# Side-chain replacements in an antibody Fv against mouse NFAT activation molecule 1

The surface covered by this antibody Fv lay on the Ig-like V-type domain of mouse NFAT activation molecule 1. It consisted of strands bearing aromatic, aliphatic and polar side chains, bordered by loops with several charged residues. All structures and binding effects described here were predicted by computation, and none was measured.

Target sequence: LPIMVSLANTDVFFSCRIEDFTRLQRDLPVKLFHTDIHGRRRWEKQINCQHRPGMENHTRDCMVKLSQANTSATGIYYFIVEGEETYQSDGVVILVR

Starting Fv: VH: QVQLQESGPGLVKPSETLSLTCTVSGFFVLIADNHWVRQAPGKGLEWLGVIDYNEKTYYNTPFTSRLTISVDTSKNQFSLKLSSVTAADTAVYYCARYQFPRSDHWGQGTLVTVSS VL: EIVLTQSPDFQSVTPKEKVTITCRASQSVGTYLHWYQQKPDQSPKLLIKHASTLESGIPSRFSGSGSGTDFTLTINSLEAEDAATYYCQQRKSKRATFGQGTKLEIK

Binder residues carry H: for the heavy chain or L: for the light chain, while target residues have no prefix. Numbering is sequential along each chain and follows no antibody scheme.

At the start, the heavy chain rested on Phe33, Ile76, Tyr78, Ile80 and Tyr87, among others, while the light chain met Arg23, Glu84 and Glu85.

## H:p.Pro101Ile

Following H:p.Pro101Ile, the complex was predicted to be less stable than the starting one. In CDR-H3, the proline had rested against Tyr87. The isoleucine variant could not be placed reliably, so its contacts remained unknown, although proline's rigid ring may have helped shape the loop. Proline was kept.

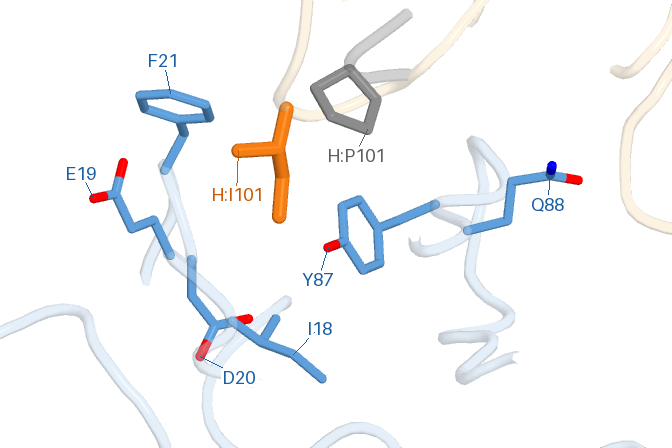
H:p.Pro101Ile near Phe21 and Tyr87, with the old side chain gray, the new one orange and target residues blue. Each close-up shows one of several predicted models, with close polar atoms joined by dashes; a bond that most other predictions lack is treated as absent in the text.

## H:p.Leu30Trp

Carrying H:p.Leu30Trp, the modelled complex appeared more stable than the starting one. The CDR-H1 leucine had made no lasting contact, whereas tryptophan lay against Phe33, Thr35, Arg41 and Tyr78 and hydrogen-bonded to the Gly39 backbone. An indole offers both a broad face and an NH donor, which probably suited this partly polar patch. The replacement was carried forward.

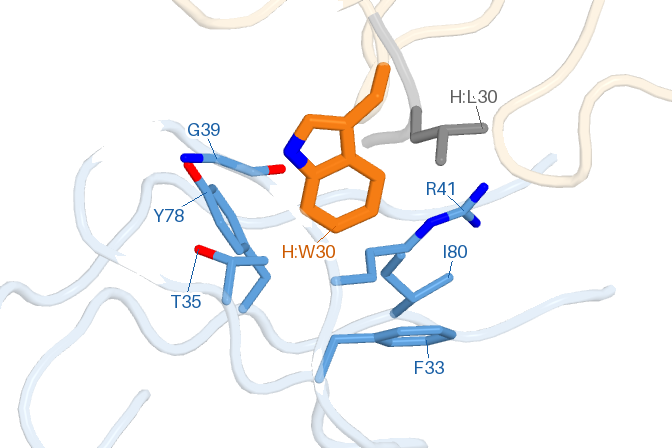
H:p.Leu30Trp with Phe33, Thr35, Gly39, Arg41 and Tyr78.

## H:p.Asp33Arg

H:p.Asp33Arg was computed to be unfavorable for binding relative to the best design so far. This CDR-H1 position traded a hydrogen bond to Gln88 for one to the Glu84 backbone and contact with Thr86. Elsewhere, H:Trp30 left Tyr78 and L:Ser93 lost its backbone pairing with Glu84. The long arginine may have unsettled its neighbours, and aspartate stayed.

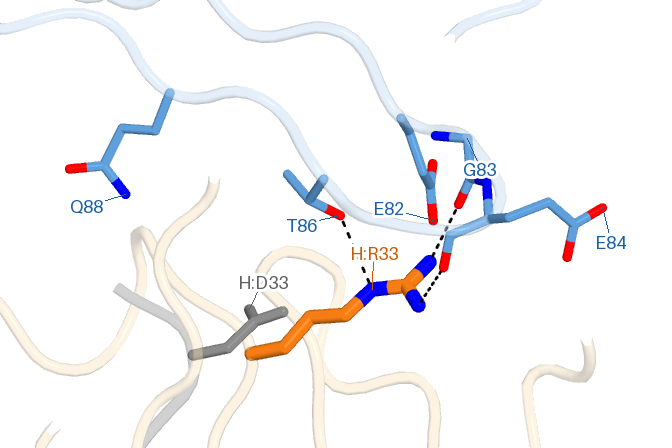
H:p.Asp33Arg with Glu84, Thr86 and Gln88.

## H:p.Tyr98Phe

In the presence of H:p.Tyr98Phe, predicted binding appeared enhanced. The CDR-H3 tyrosine had only grazed Gln88, and phenylalanine made no persistent contact, so direct contacts did not explain the gain. Removing the hydroxyl may have let nearby residues settle differently: H:Asp33 gained a hydrogen bond to Thr86 and L:Arg91 reached Glu85, though other contacts lapsed. This variant became the best design so far.

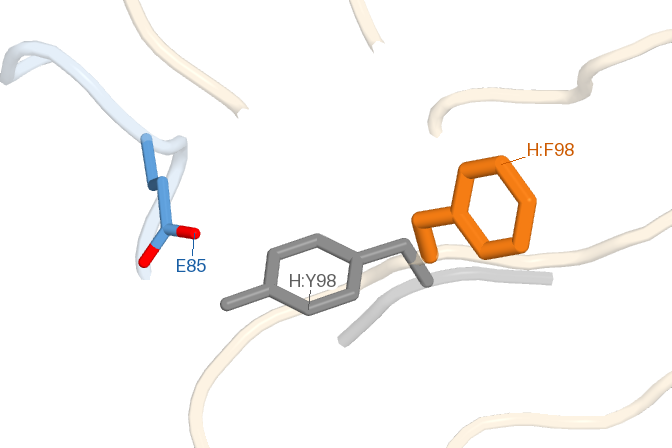
H:p.Tyr98Phe with Glu85.

## H:p.Ile31Arg

For the binder carrying H:p.Ile31Arg, predicted association was disfavored relative to the best design so far. In CDR-H1, isoleucine had sat against Tyr78, Ile80 and Gln88. Arginine added hydrogen bonds to Gln88 and the backbones of Ser89 and Asp90, but gave up Ile80, while H:Trp30 lost Phe33 and Arg41. The new polar bonds apparently did not repay the lost packing, and isoleucine was retained.

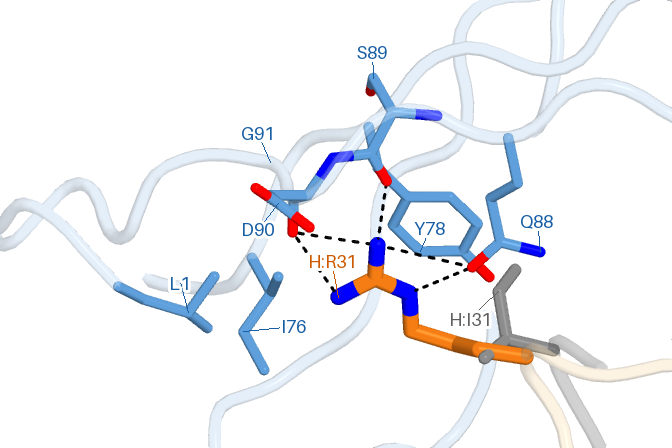
H:p.Ile31Arg with Tyr78, Gln88, Ser89 and Asp90.

## H:p.Phe100Tyr

Following H:p.Phe100Tyr, the complex was predicted to be about equally stable. Both CDR-H3 residues leaned on Tyr87 and paired with Gln88 backbone to backbone. Tyrosine added hydrogen bonds to the Glu19 and Phe21 backbones and contact with Phe21, but its backbone bond to Thr86 gave way to packing. A hydroxyl must shed water to form such bonds, which may have offset their value. Phenylalanine stayed.

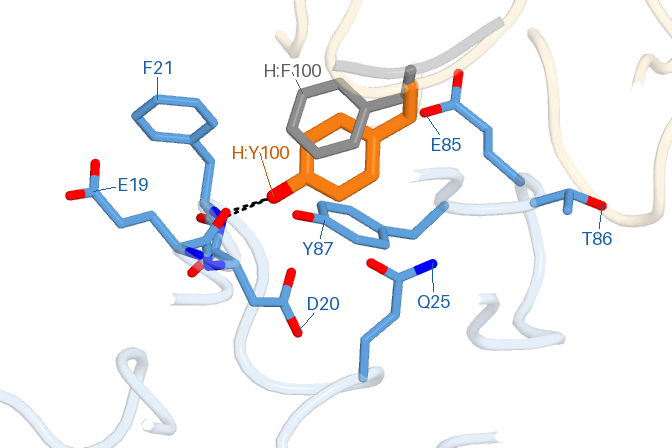
H:p.Phe100Tyr with Glu19, Phe21, Thr86 and Tyr87.

## H:p.Gln99Asn

H:p.Gln99Asn was computed to be roughly neutral for binding. Shortening this CDR-H3 amide by one methylene preserved its contact with Gln88, suggesting that the extra reach mattered little in this setting. The replacement was not adopted.

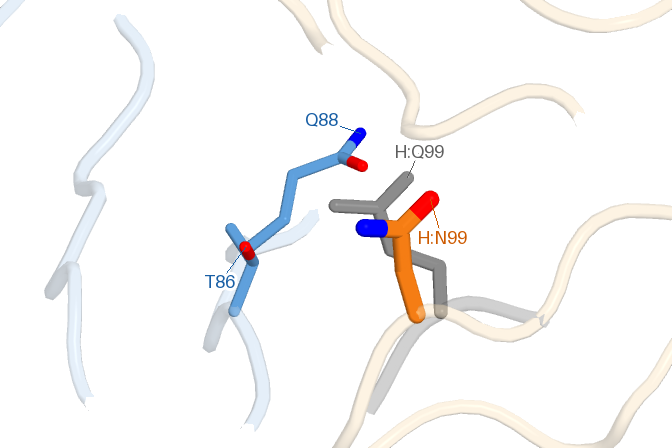
H:p.Gln99Asn with Thr86 and Gln88.

## L:p.His34Phe

In the presence of L:p.His34Phe, modelled binding appeared essentially unaffected. The CDR-L1 histidine had hydrogen-bonded to Glu85, which phenylalanine, lacking a side-chain donor, merely brushed. L:His50 gained packing against Glu85 and may have compensated. Histidine was kept.

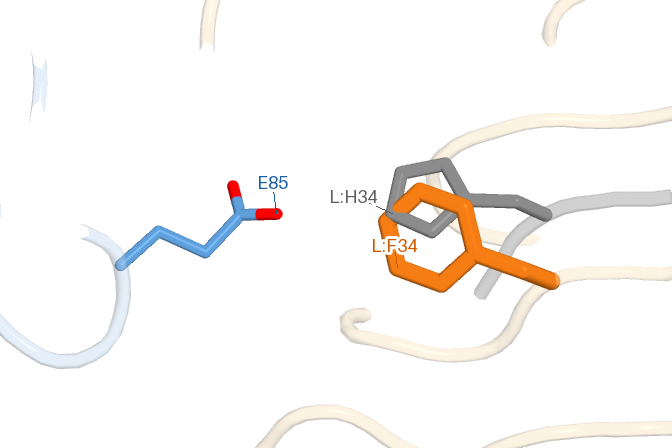
L:p.His34Phe with Glu85.

## L:p.Ser93Thr

For the binder carrying L:p.Ser93Thr, association was predicted to be less favorable than for the best design so far. The CDR-L3 serine had hydrogen-bonded to Glu84 through both backbone and side chain. Threonine held no stable contact, and neighbouring L:Lys94 also lost its backbone pairing with Glu84. Branching so close to the main chain may have disturbed the loop, and serine remained.

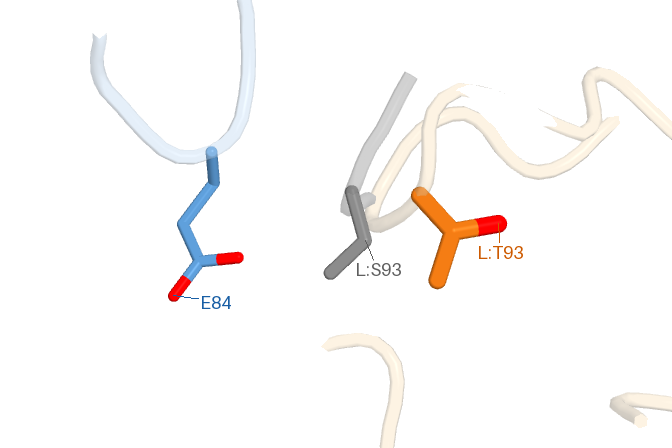
L:p.Ser93Thr with Glu84.

## L:p.Ser93Tyr

Following L:p.Ser93Tyr, the modelled complex was about as stable as the best design so far. Tyrosine lost serine's side-chain hydrogen bond but kept the backbone pairing and lay against Glu84, which gained a salt bridge from L:Lys92. Set beside threonine, this suggested that preserving this position's backbone pairing mattered more than side-chain size. Serine again stayed.

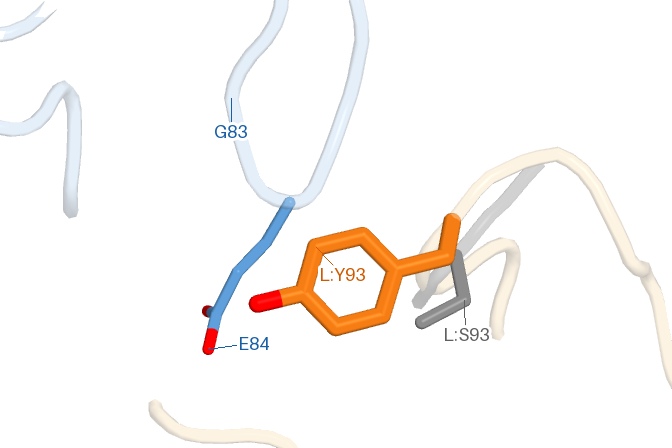
L:p.Ser93Tyr with Gly83 and Glu84.

## H:p.Ala32Asn

Carrying H:p.Ala32Asn, the computed complex appeared less stable than the best design so far. Either residue at this CDR-H1 position only skimmed Gln88, so the cost was probably indirect. H:Trp30 lost Phe33 and H:Asp33 lost its hydrogen bond to Thr86, as though the larger side chain had nudged the loop. Alanine was retained.

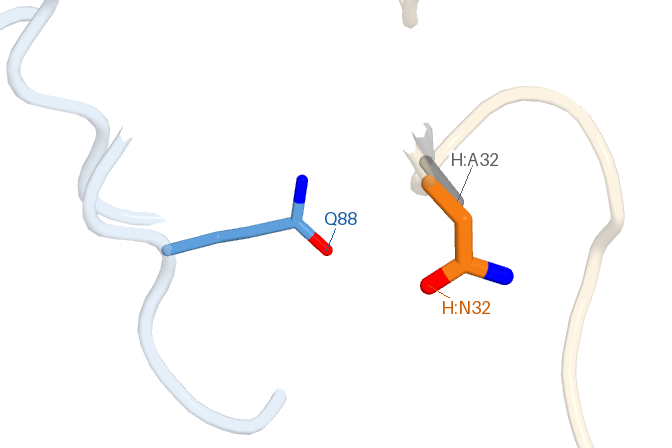
H:p.Ala32Asn with Gln88.

## H:p.Ile31His

H:p.Ile31His was predicted to be unfavorable for binding. Histidine kept Tyr78 and the backbone hydrogen bond to Gln88, and it reached Ile76, but it no longer packed against Ile80 or Gln88. H:Trp30 also lost Phe33, Thr35 and Arg41. As with arginine, a differently shaped residue seemed to dislodge the adjacent tryptophan, and the variant was set aside.

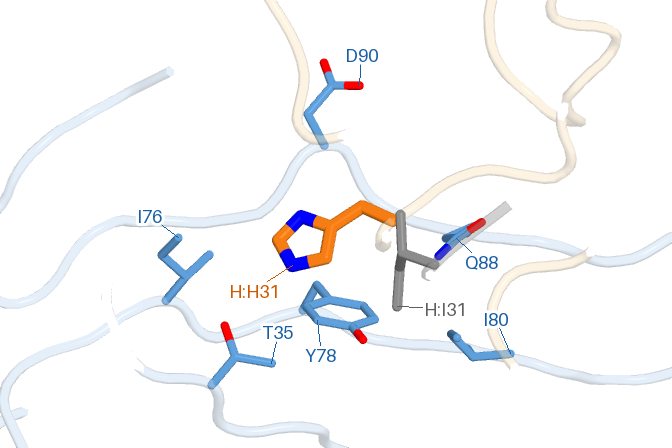
H:p.Ile31His with Ile76, Tyr78, Ile80 and Gln88.

## L:p.Tyr32Ala

In the presence of L:p.Tyr32Ala, predicted binding appeared greatly enhanced. The CDR-L1 tyrosine had hydrogen-bonded to Thr22 and rested against Thr22, Glu84 and Glu85, whereas alanine touched only Glu85. The binder also shifted on the target. H:Phe28 left His38 and Gly39 for Leu1 and Val93, and H:Trp30 lost Phe33 but gained a hydrogen bond to Thr35.

Despite its own contacts, the bulky ring may have kept the Fv from a better overall fit. This variant became the best design so far.

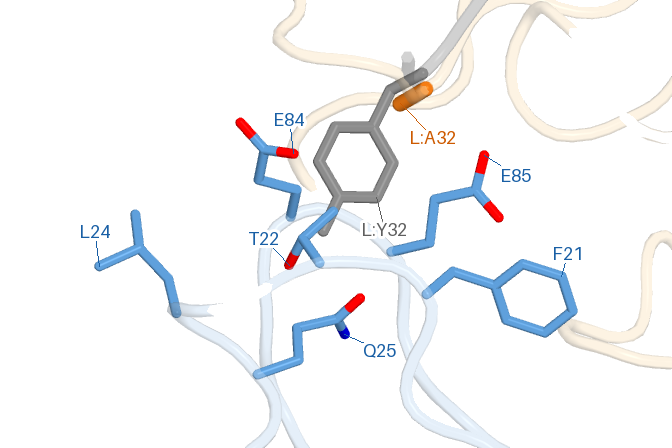
L:p.Tyr32Ala with Thr22, Glu84 and Glu85.

## H:p.Trp30Gln

For the binder carrying H:p.Trp30Gln, computed association was disfavored relative to the best design so far. In the shifted pose, tryptophan had hydrogen-bonded to Thr35 and covered Thr35, Ile37, His38, Gly39 and Ile76. Glutamine retained only Gly39 and Ile76. Like the original leucine, it was probably too small to span this patch, so tryptophan stayed.

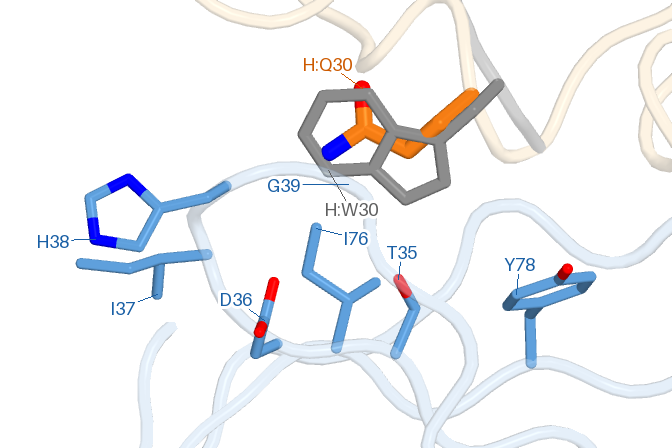
H:p.Trp30Gln with Thr35, Ile37, His38, Gly39 and Ile76.

## H:p.Ile31Leu

Following H:p.Ile31Leu, the complex was predicted to be far less stable. Leucine kept Tyr78 and added Ile76 and a backbone hydrogen bond to Gln88, so its own contacts did not explain the drop. Elsewhere, H:Phe28 lost Val93, and the hydrogen bonds from H:Arg97 to Gln88 and H:Gln99 to Asp90 disappeared. Leucine, histidine and arginine all lack isoleucine's beta branch, which may have helped position the loop. Isoleucine was kept.

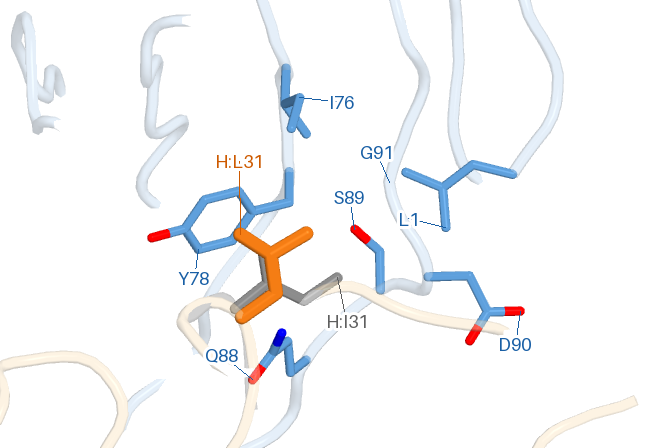
H:p.Ile31Leu with Ile76, Tyr78, Gln88 and Asp90.

## H:p.Leu30Trp/H:p.Tyr98Phe/L:p.Tyr32Ala

The best design overall combined H:p.Leu30Trp/H:p.Tyr98Phe/L:p.Tyr32Ala. It was predicted to bind far better than the starting Fv, and its interface was modelled with confidence.

Final Fv: VH: QVQLQESGPGLVKPSETLSLTCTVSGFFVWIADNHWVRQAPGKGLEWLGVIDYNEKTYYNTPFTSRLTISVDTSKNQFSLKLSSVTAADTAVYYCARFQFPRSDHWGQGTLVTVSS VL: EIVLTQSPDFQSVTPKEKVTITCRASQSVGTALHWYQQKPDQSPKLLIKHASTLESGIPSRFSGSGSGTDFTLTINSLEAEDAATYYCQQRKSKRATFGQGTKLEIK

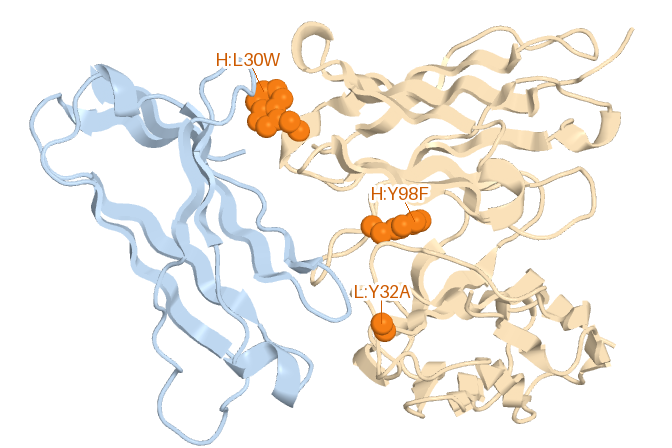
The whole final complex, with the target pale blue, the binder pale orange and side chains that differ from the start as orange spheres.

## What the predictions favored for this target

In CDR-H1, the predictions favored a broad aromatic, H:Trp30, over Thr35 and the adjoining loop, followed by beta-branched H:Ile31 on Tyr78, small H:Ala32, and short, acidic H:Asp33 at Gln88. In CDR-H3, they favored H:Phe98 over tyrosine and H:Pro101 over isoleucine, and accepted either phenylalanine or tyrosine at H:100 against Tyr87. In the light chain, they preferred small L:Ala32 beside Glu85 and a residue at L:93 that kept its backbone paired with Glu84.

The final interface also included H:Phe28 on Leu1, Ile76 and Val93, H:Tyr53 on Phe33 and Ile80, and salt bridges from H:Arg102 to Asp90 and L:Lys94 to Glu82, although no variant tested those positions.

The predictions argued against shrinking H:Trp30, enlarging H:Ala32, placing arginine at H:33 or threonine at L:93, keeping tyrosine at L:32, and replacing H:Ile31, even with its isomer leucine.